The target was the 8-oxo-dGTP pyrophosphatase MutT, of the NUDIX family, from Sphingobacteriaceae.

Target sequence: MQLKFFNIRSYGIMINHRNEILISDEIYHGQLFSKFPGGGMELGESLSDSLRREFMEECQLNLTSLNLLHITDTVVASIFDNSQVIGVYYQVFTDELLSIPTKTIAFDFEEDSQQSFRWVSLQNFKAEDLTFEMDQHAWNAIKGKIIT

Starting minibinder sequence: MSSSDKEKIEKLKEIISIAKKESPGKTQKKFLVLLYRLFAKHFGAASVFAFLAEVGKDMDEDTTAEEIIDLLEKEIDALVEIVKNK

Modelled complex:
């Protein structure tokens, strides 16, 4: 597959007062995967604007601050298109309570949804709980930097 | 073939057999989630993603749960290679 364009994706690591991390479980084109909340930066957005937009769209949360922790430092080809992916990973904070449903098991989708969220204990969370190697490498690089 | 490969093939066949019994009446989304959960008992998340991605090459939004089973059975040797490569 020939890489044809860049795809800049911003992701947020959110830790609640119970030391749980917010994980997004998703289905897209018949593929099931778990990742941090976030998504693609649109033209005209800063990285932080993109992540604030994604958290409002996906989680209905306003973010109070973002702390940049990691940027992908390898060549990553998207499995969905001809893009080279650069992931940008922030720890994110909010003063709001998450009001959307959360689930206790992975991929427990509502009838009309292709996305569901889980709070996962940091004590039990492993890089291998993230589907993509890019995210696993990012987590291993940043887990010692997380503010709890 | 190695004894480790034989064990992986037998486990994949066992999972496919269980999933086949559960396929009637399930939507594609519900069936893919069932498959994920069955495989994830025995394989890591990356391997499970790779299994479903391999089957997904021959799927579309109209592919039935029964047709997905047929794809799994057809591609079992490829699925074994995925596990071996981690």

Nothing was measured in a laboratory: the structures were computed, and every effect was judged from a prediction of the interface.

The first variant put histidine in place of Leu52 and valine in place of Ala53, both in the binder's third helix. Compared with the starting design, which served as the baseline, it was predicted to bind more weakly. Leu52 had only grazed target Gln31 and Leu32, whereas histidine packed against both and formed a hydrogen bond to the backbone of that leucine. Next door, however, the backbone hydrogen bond from position 53 to target Gln31 disappeared. Valine branches close to the main chain and may have hindered that approach. Neither mutation was kept.

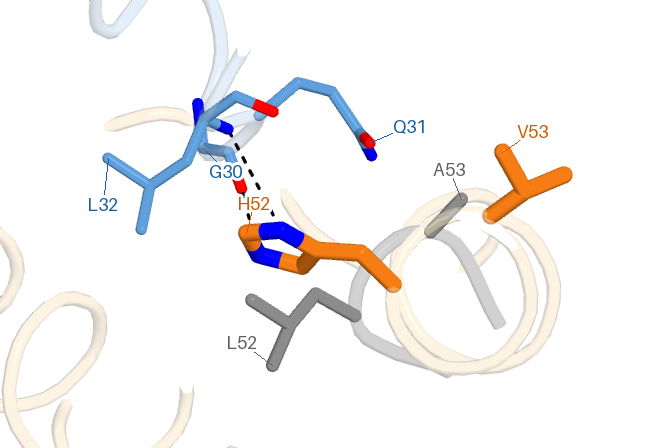
Histidine in place of Leu52 and valine in place of Ala53 near target Gly30, Gln31 and Leu32, with old side chains gray, new ones orange and target residues blue. Only one of the repeated predictions is pictured each time, with dashes for its possible hydrogen bonds; the text counts only contacts that most of the models share.

The variant with aspartate in place of Tyr36 and glutamate in place of Leu52 showed a large loss in predicted affinity and was discarded. No reliable bound arrangement emerged. Tyr36, in the second helix, had rested against target Leu32 and Phe107. A short, charged aspartate would cover those hydrophobic side chains poorly, and two added acids may also have been unwelcome near a target surface rich in its own.

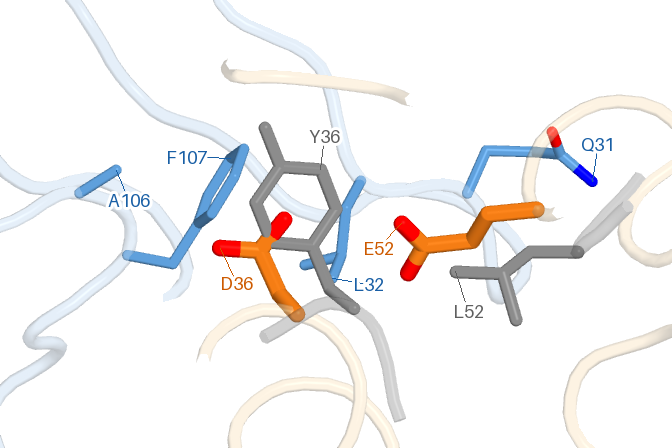
Aspartate in place of Tyr36 and glutamate in place of Leu52, with target Gln31, Leu32, Ala106 and Phe107.

For serine in place of the binder's Leu32 and alanine in place of Val33, predicted binding was lower. These second-helix mutations both removed hydrophobic bulk. Serine lost the leucine's packing on target Gly30, while alanine reached only Phe107 of the three target residues that valine had met: Leu32, Phe107 and Phe109. Binder Lys29 also lost its hydrogen bond to the backbone of target Glu110. New contacts elsewhere, including a hydrogen bond from Tyr36 to target Thr131, apparently did not compensate, and the baseline stood.

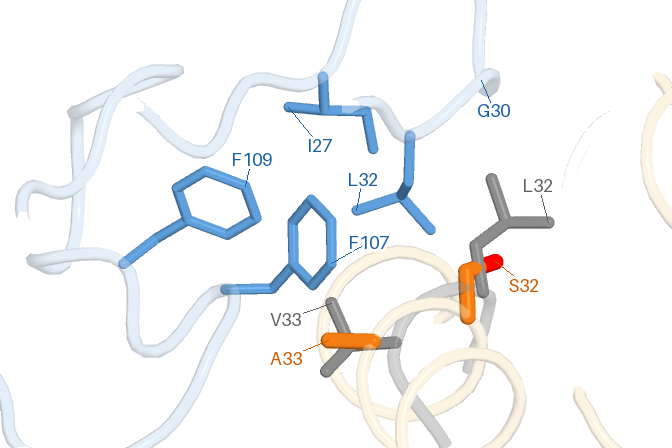
Serine in place of binder Leu32 and alanine in place of Val33, with target Ile27, Gly30, Leu32, Phe107 and Phe109.

When leucine in place of Arg37 and glutamine in place of Leu52 were introduced, modelled binding was greatly weakened. Arg37, in the second helix, had packed on target Ile105 and donated a hydrogen bond to the backbone of Ala106. Leucine, shorter and without a side-chain donor, merely brushed Ala106. Glutamine made the same added contacts as the earlier histidine at position 52, so the missing arginine seemed the likelier cause. The pair was dropped.

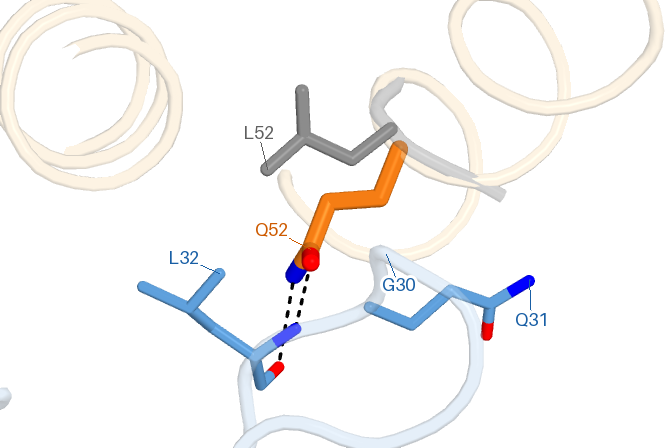
Glutamine in place of Leu52, with target Gly30, Gln31 and Leu32.

Given leucine in place of Val33 and arginine in place of Ala45, the binder was expected to bind much less readily. Leucine retained all three of valine's hydrophobic partners. Ala45, in the third helix, had hardly touched target Glu128, but arginine formed a salt bridge with Asp129 and hydrogen bonds to its backbone and to Ser34. It also came close to the like charge of target Arg118, and binder Phe49 traded its packing on Phe132 for Phe107. Repulsion or this rearrangement may have outweighed the new bonds. The baseline was unchanged.

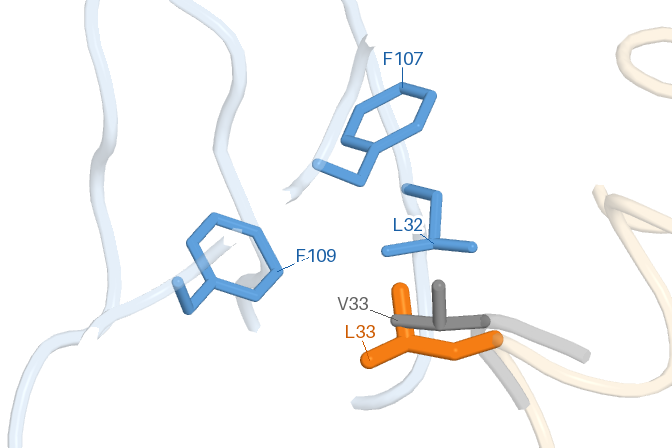
Leucine in place of Val33, with target Leu32, Phe107 and Phe109.

The next variant combined histidine in place of Lys29, arginine in place of Tyr36 and valine in place of Ala45. Against the baseline, it was predicted to bind far more weakly, and it was set aside. The complex was too uncertain to assign new contacts. Lys29, in the second helix, had packed on target Ile27 and Phe109 while bonding to the backbone of Glu110, Glu111 and Ser113. Histidine probably lacked the reach for this double role, and arginine removed the ring that had lain against target Leu32 and Phe107.

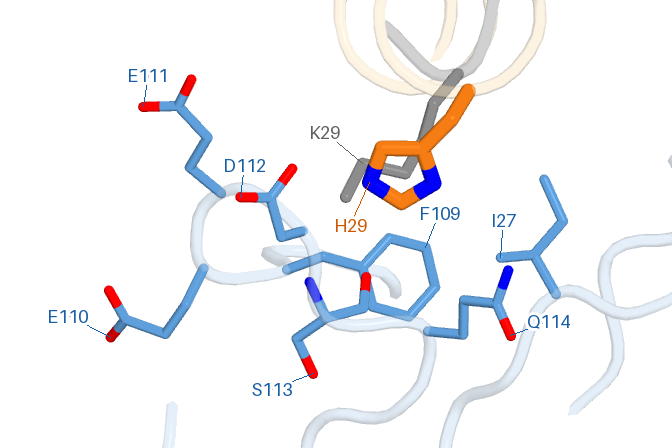
Histidine in place of Lys29, with target Ile27 and the stretch from Phe109 to Gln114.

Tryptophan in place of Val33, together with serine in place of Leu52, brought a large loss in computed affinity. This variant also lacked a dependable docking position and was not retained. Valine had fitted against target Leu32, Phe107 and Phe109, where a bulky double ring may have found too little room, although the serine could have contributed.

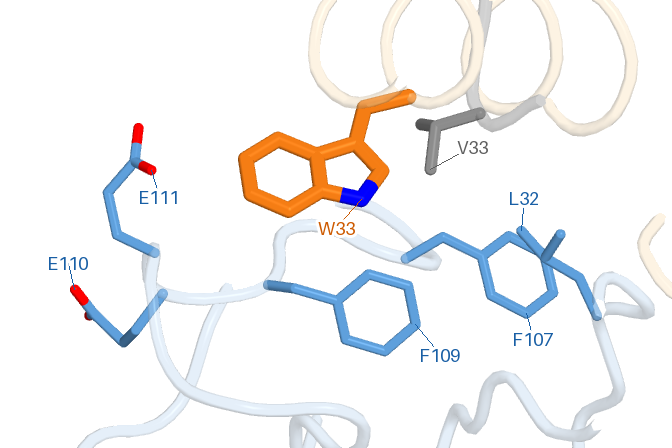
Tryptophan in place of Val33, with target Leu32, Phe107, Phe109, Glu110 and Glu111.

For tyrosine in place of Ala46, again with serine in place of Leu52, predicted binding was far lower. The binder could not be placed with confidence, and the baseline remained. Ala46, in the third helix, had made no lasting target contact and Leu52 only light ones, so lost contacts explained little. Tyrosine may have crowded the interface, or serine, a poorer helix former than leucine, may have unsettled the helix.

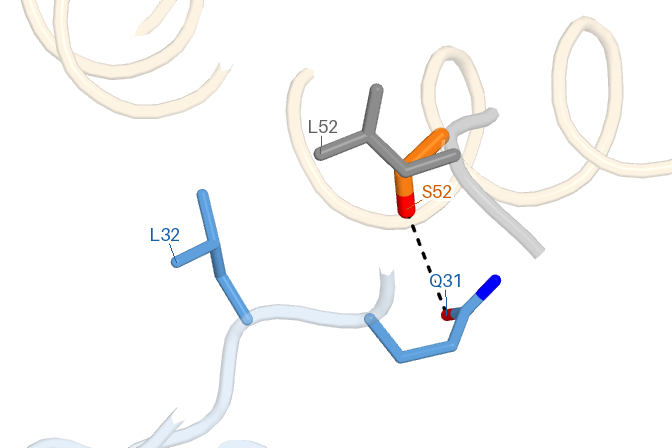
Serine in place of Leu52, with target Gln31 and Leu32.

Introducing glycine in place of Ala46 and aspartate in place of Ala53 sharply weakened predicted binding. Glycine came into faint contact with target Leu130, Thr131 and Gln136. Aspartate packed on target Gln31 and bonded to it through the side chain, where alanine had used its backbone. Binder Ala45 gained a main-chain bond with target Glu128, while Lys29 lost its bond to Glu110. Both new residues are poor helix formers, which may have offset the added contacts. Neither was carried forward.

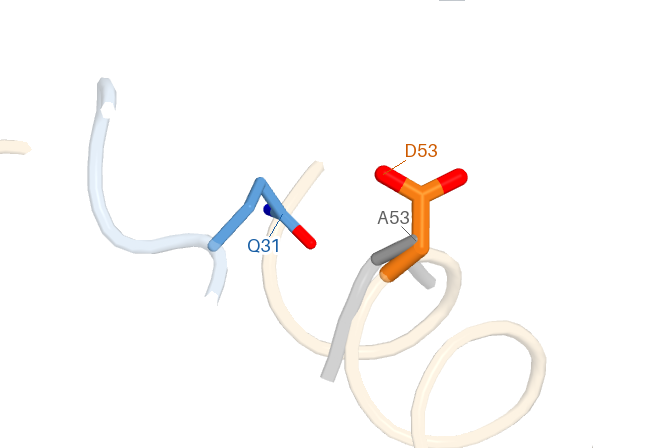
Aspartate in place of Ala53, with target Gln31.

With isoleucine in place of Lys29 and serine in place of Ala46, the binder was expected to bind less readily, so the baseline held. Serine only skimmed target Thr131 and Gln136. Isoleucine preserved the packing on target Ile27 and Phe109 but lost all the hydrogen bonds to the Glu110–Ser113 loop. This suggested that lysine's amino group mattered as well as its hydrocarbon stem.

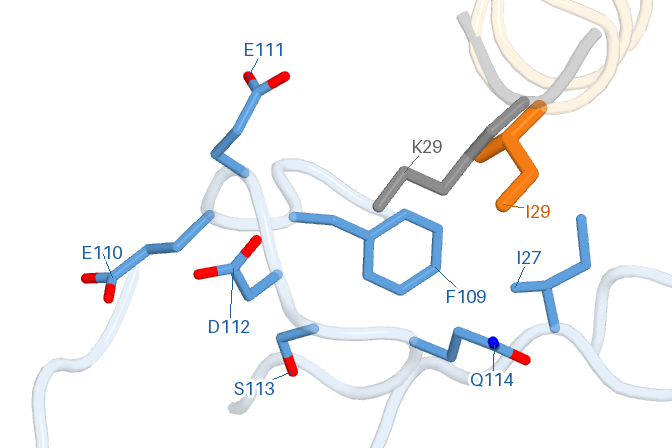
Isoleucine in place of Lys29, with target Ile27 and residues Phe109 through Gln114.

Another variant carried asparagine in place of Gly44 and alanine in place of Gly56. It was predicted to bind more tightly and became the baseline. Position 44, in a loop, made no persistent target contact with either residue. At position 56, in the third helix, alanine's methyl group turned a glancing touch on target Gln31 into packing. Alanine also favors a helix more than glycine does, so it plausibly helped twice over, though its effect was not separated from that of the asparagine.

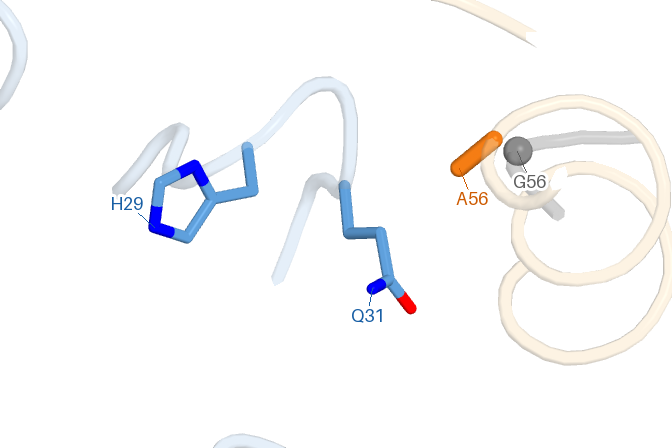
Alanine in place of Gly56, with target His29 and Gln31.

A variant with histidine in place of Phe49, histidine in place of Leu52 and methionine in place of Ala53 suffered a large loss in predicted affinity relative to this new baseline. It yielded no trustworthy complex and was abandoned. In the baseline, Leu52 and Ala53 touched the target lightly, whereas Phe49, also in the third helix, packed against target Gln31, Phe33, Ile79, Thr131 and Phe132. A smaller, more polar ring probably suited that largely hydrophobic site poorly.

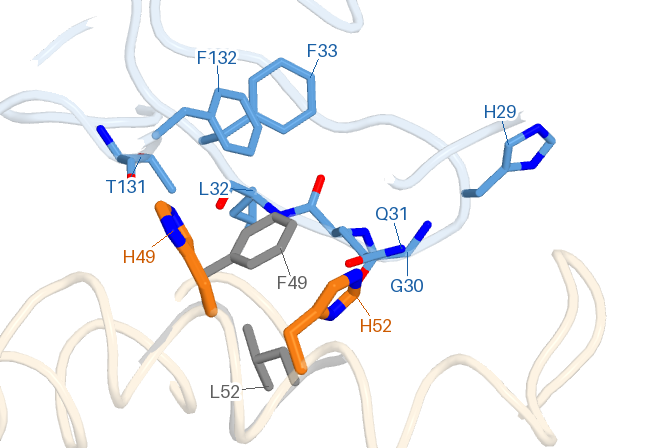
Histidines in place of Phe49 and Leu52, laid onto the earlier design's pose, with target His29 through Phe33, Thr131 and Phe132.

For methionine in place of Lys29 and leucine in place of Ala56, modelled binding was much lower. Like isoleucine before it, methionine packed on target Ile27 and Phe109 without the bonds to the loop backbone. Leucine, despite its greater size, lost alanine's contact with target Gln31, suggesting that it could not settle into the same space. Gains elsewhere, including contacts from binder Asn44 and Ala45 to target Glu128, did not rescue the variant, and it was dropped.

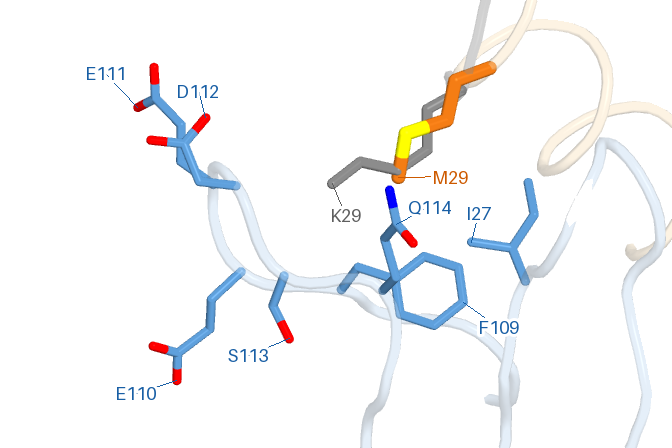
Methionine in place of Lys29, with target Ile27 and the segment from Phe109 to Gln114.

When serine in place of Ala53 and valine in place of Ile76 were introduced, predicted binding improved, and both entered the baseline. Position 76, in the fourth helix, had no stable target contact before or after. Serine converted alanine's slight contact with target Gln31 into a hydrogen bond. Aspartate had also bonded there in a much poorer variant, so serine's small size and lack of charge may have mattered, although each came with a different companion mutation.

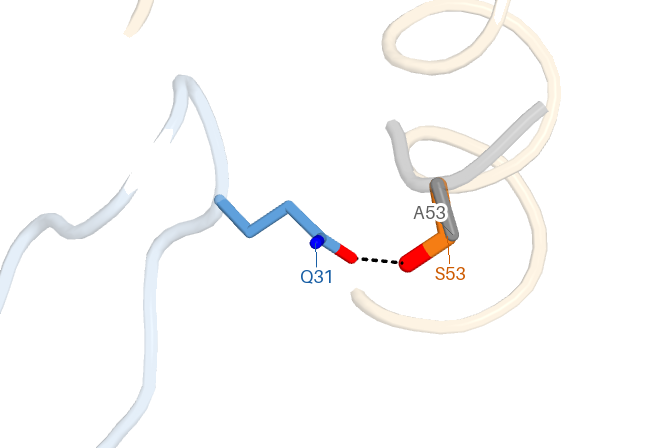
Serine in place of Ala53, with target Gln31.

Bearing arginine in place of Lys29, valine in place of Ala45 and serine in place of Ala46, the binder was expected to bind far less readily. Arginine kept the positive charge and the packing on target Ile27 and Phe109, but of the baseline's backbone bonds to Glu111 and Ser113, only the latter survived. Valine lost faint contacts with target Leu130 and Thr131, and serine those with Thr131 and Gln136. Charge alone seemed insufficient at position 29, though the other mutations may have shared the blame. None was kept.

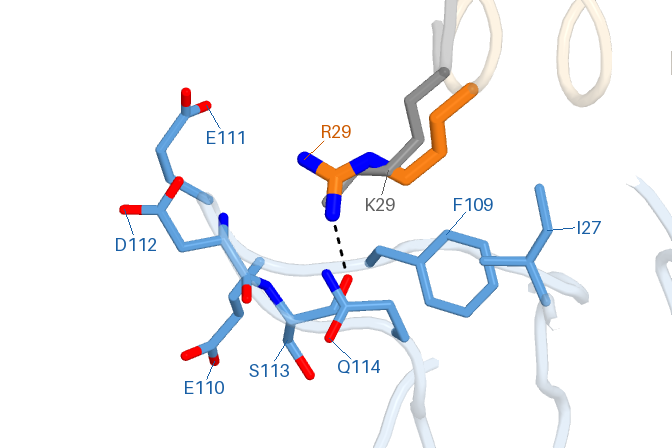
Arginine in place of Lys29, with target Ile27 and Phe109 through Gln114.

A further variant had glutamate in place of Pro24, histidine in place of Tyr36 and arginine in place of Ala40. It was predicted to bind more tightly than the baseline and replaced it. Loop position 24 made no regular target contact in either form. Histidine maintained the packing on target Leu32 and Phe107, consistent with a preference for a flat ring there. Arg40, in the second helix, just reached target Glu128 and Asp129, where alanine had made no steady contact. Attraction to these acids may have helped, but no salt bridge appeared, and no single mutation could be credited.

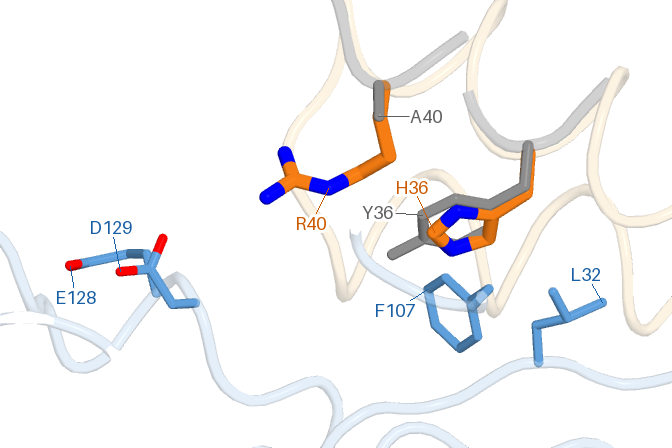
Histidine in place of Tyr36 and arginine in place of Ala40, with target Leu32, Phe107, Glu128 and Asp129.

This last variant was the best overall, with a confidently modelled interface and far better predicted binding than the starting design. It carried the mutations to Glu24, His36, Arg40, Asn44, Ser53, Ala56 and Val76.

Final sequence: MSSSDKEKIEKLKEIISIAKKESEGKTQKKFLVLLHRLFRKHFNAASVFAFLSEVAKDMDEDTTAEEIIDLLEKEVDALVEIVKNK

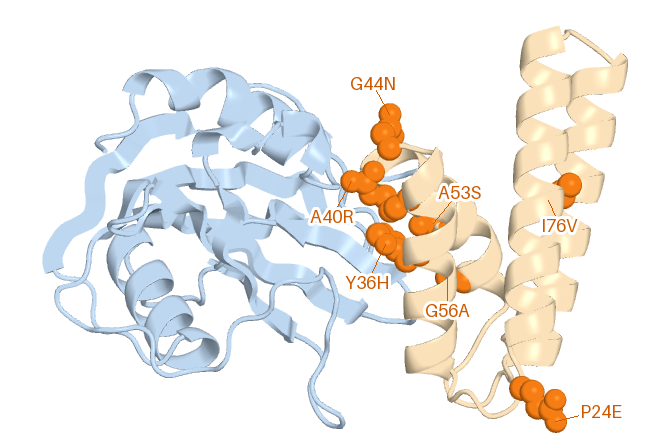
The whole final complex, with the target pale blue, the binder pale orange and side chains that differ from the start shown as orange spheres.

Taken together, the predictions favored an interface carried by the binder's second and third helices. On the second, they favored lysine at 29 to bond with the backbone of the target's Glu110–Ser113 loop, leucine at 32 against target Gly30, and a compact valine at 33 against Phe107 and Phe109. A ring such as histidine or tyrosine at 36 covered target Leu32 and Phe107, and arginine at 37 reached the backbone of Ala106. On the third, they favored phenylalanine at 49 against target Phe33, Ile79 and Phe132, with small residues facing Gln31: serine at 53 for a hydrogen bond and alanine at 56 for packing.

The predictions disfavored variants that replaced Lys29 or Arg37, resized Val33, put aspartate or arginine at 36, made position 49 or 52 polar, enlarged position 53 or 56 beyond those small residues, or changed the alanines at 45 and 46. Because mutations always came in groups, these preferences remained inferences. Added hydrogen bonds, and even a salt bridge, did not ensure better predicted binding, and the variants that advanced were those that preserved the existing packing and added modest contacts around it.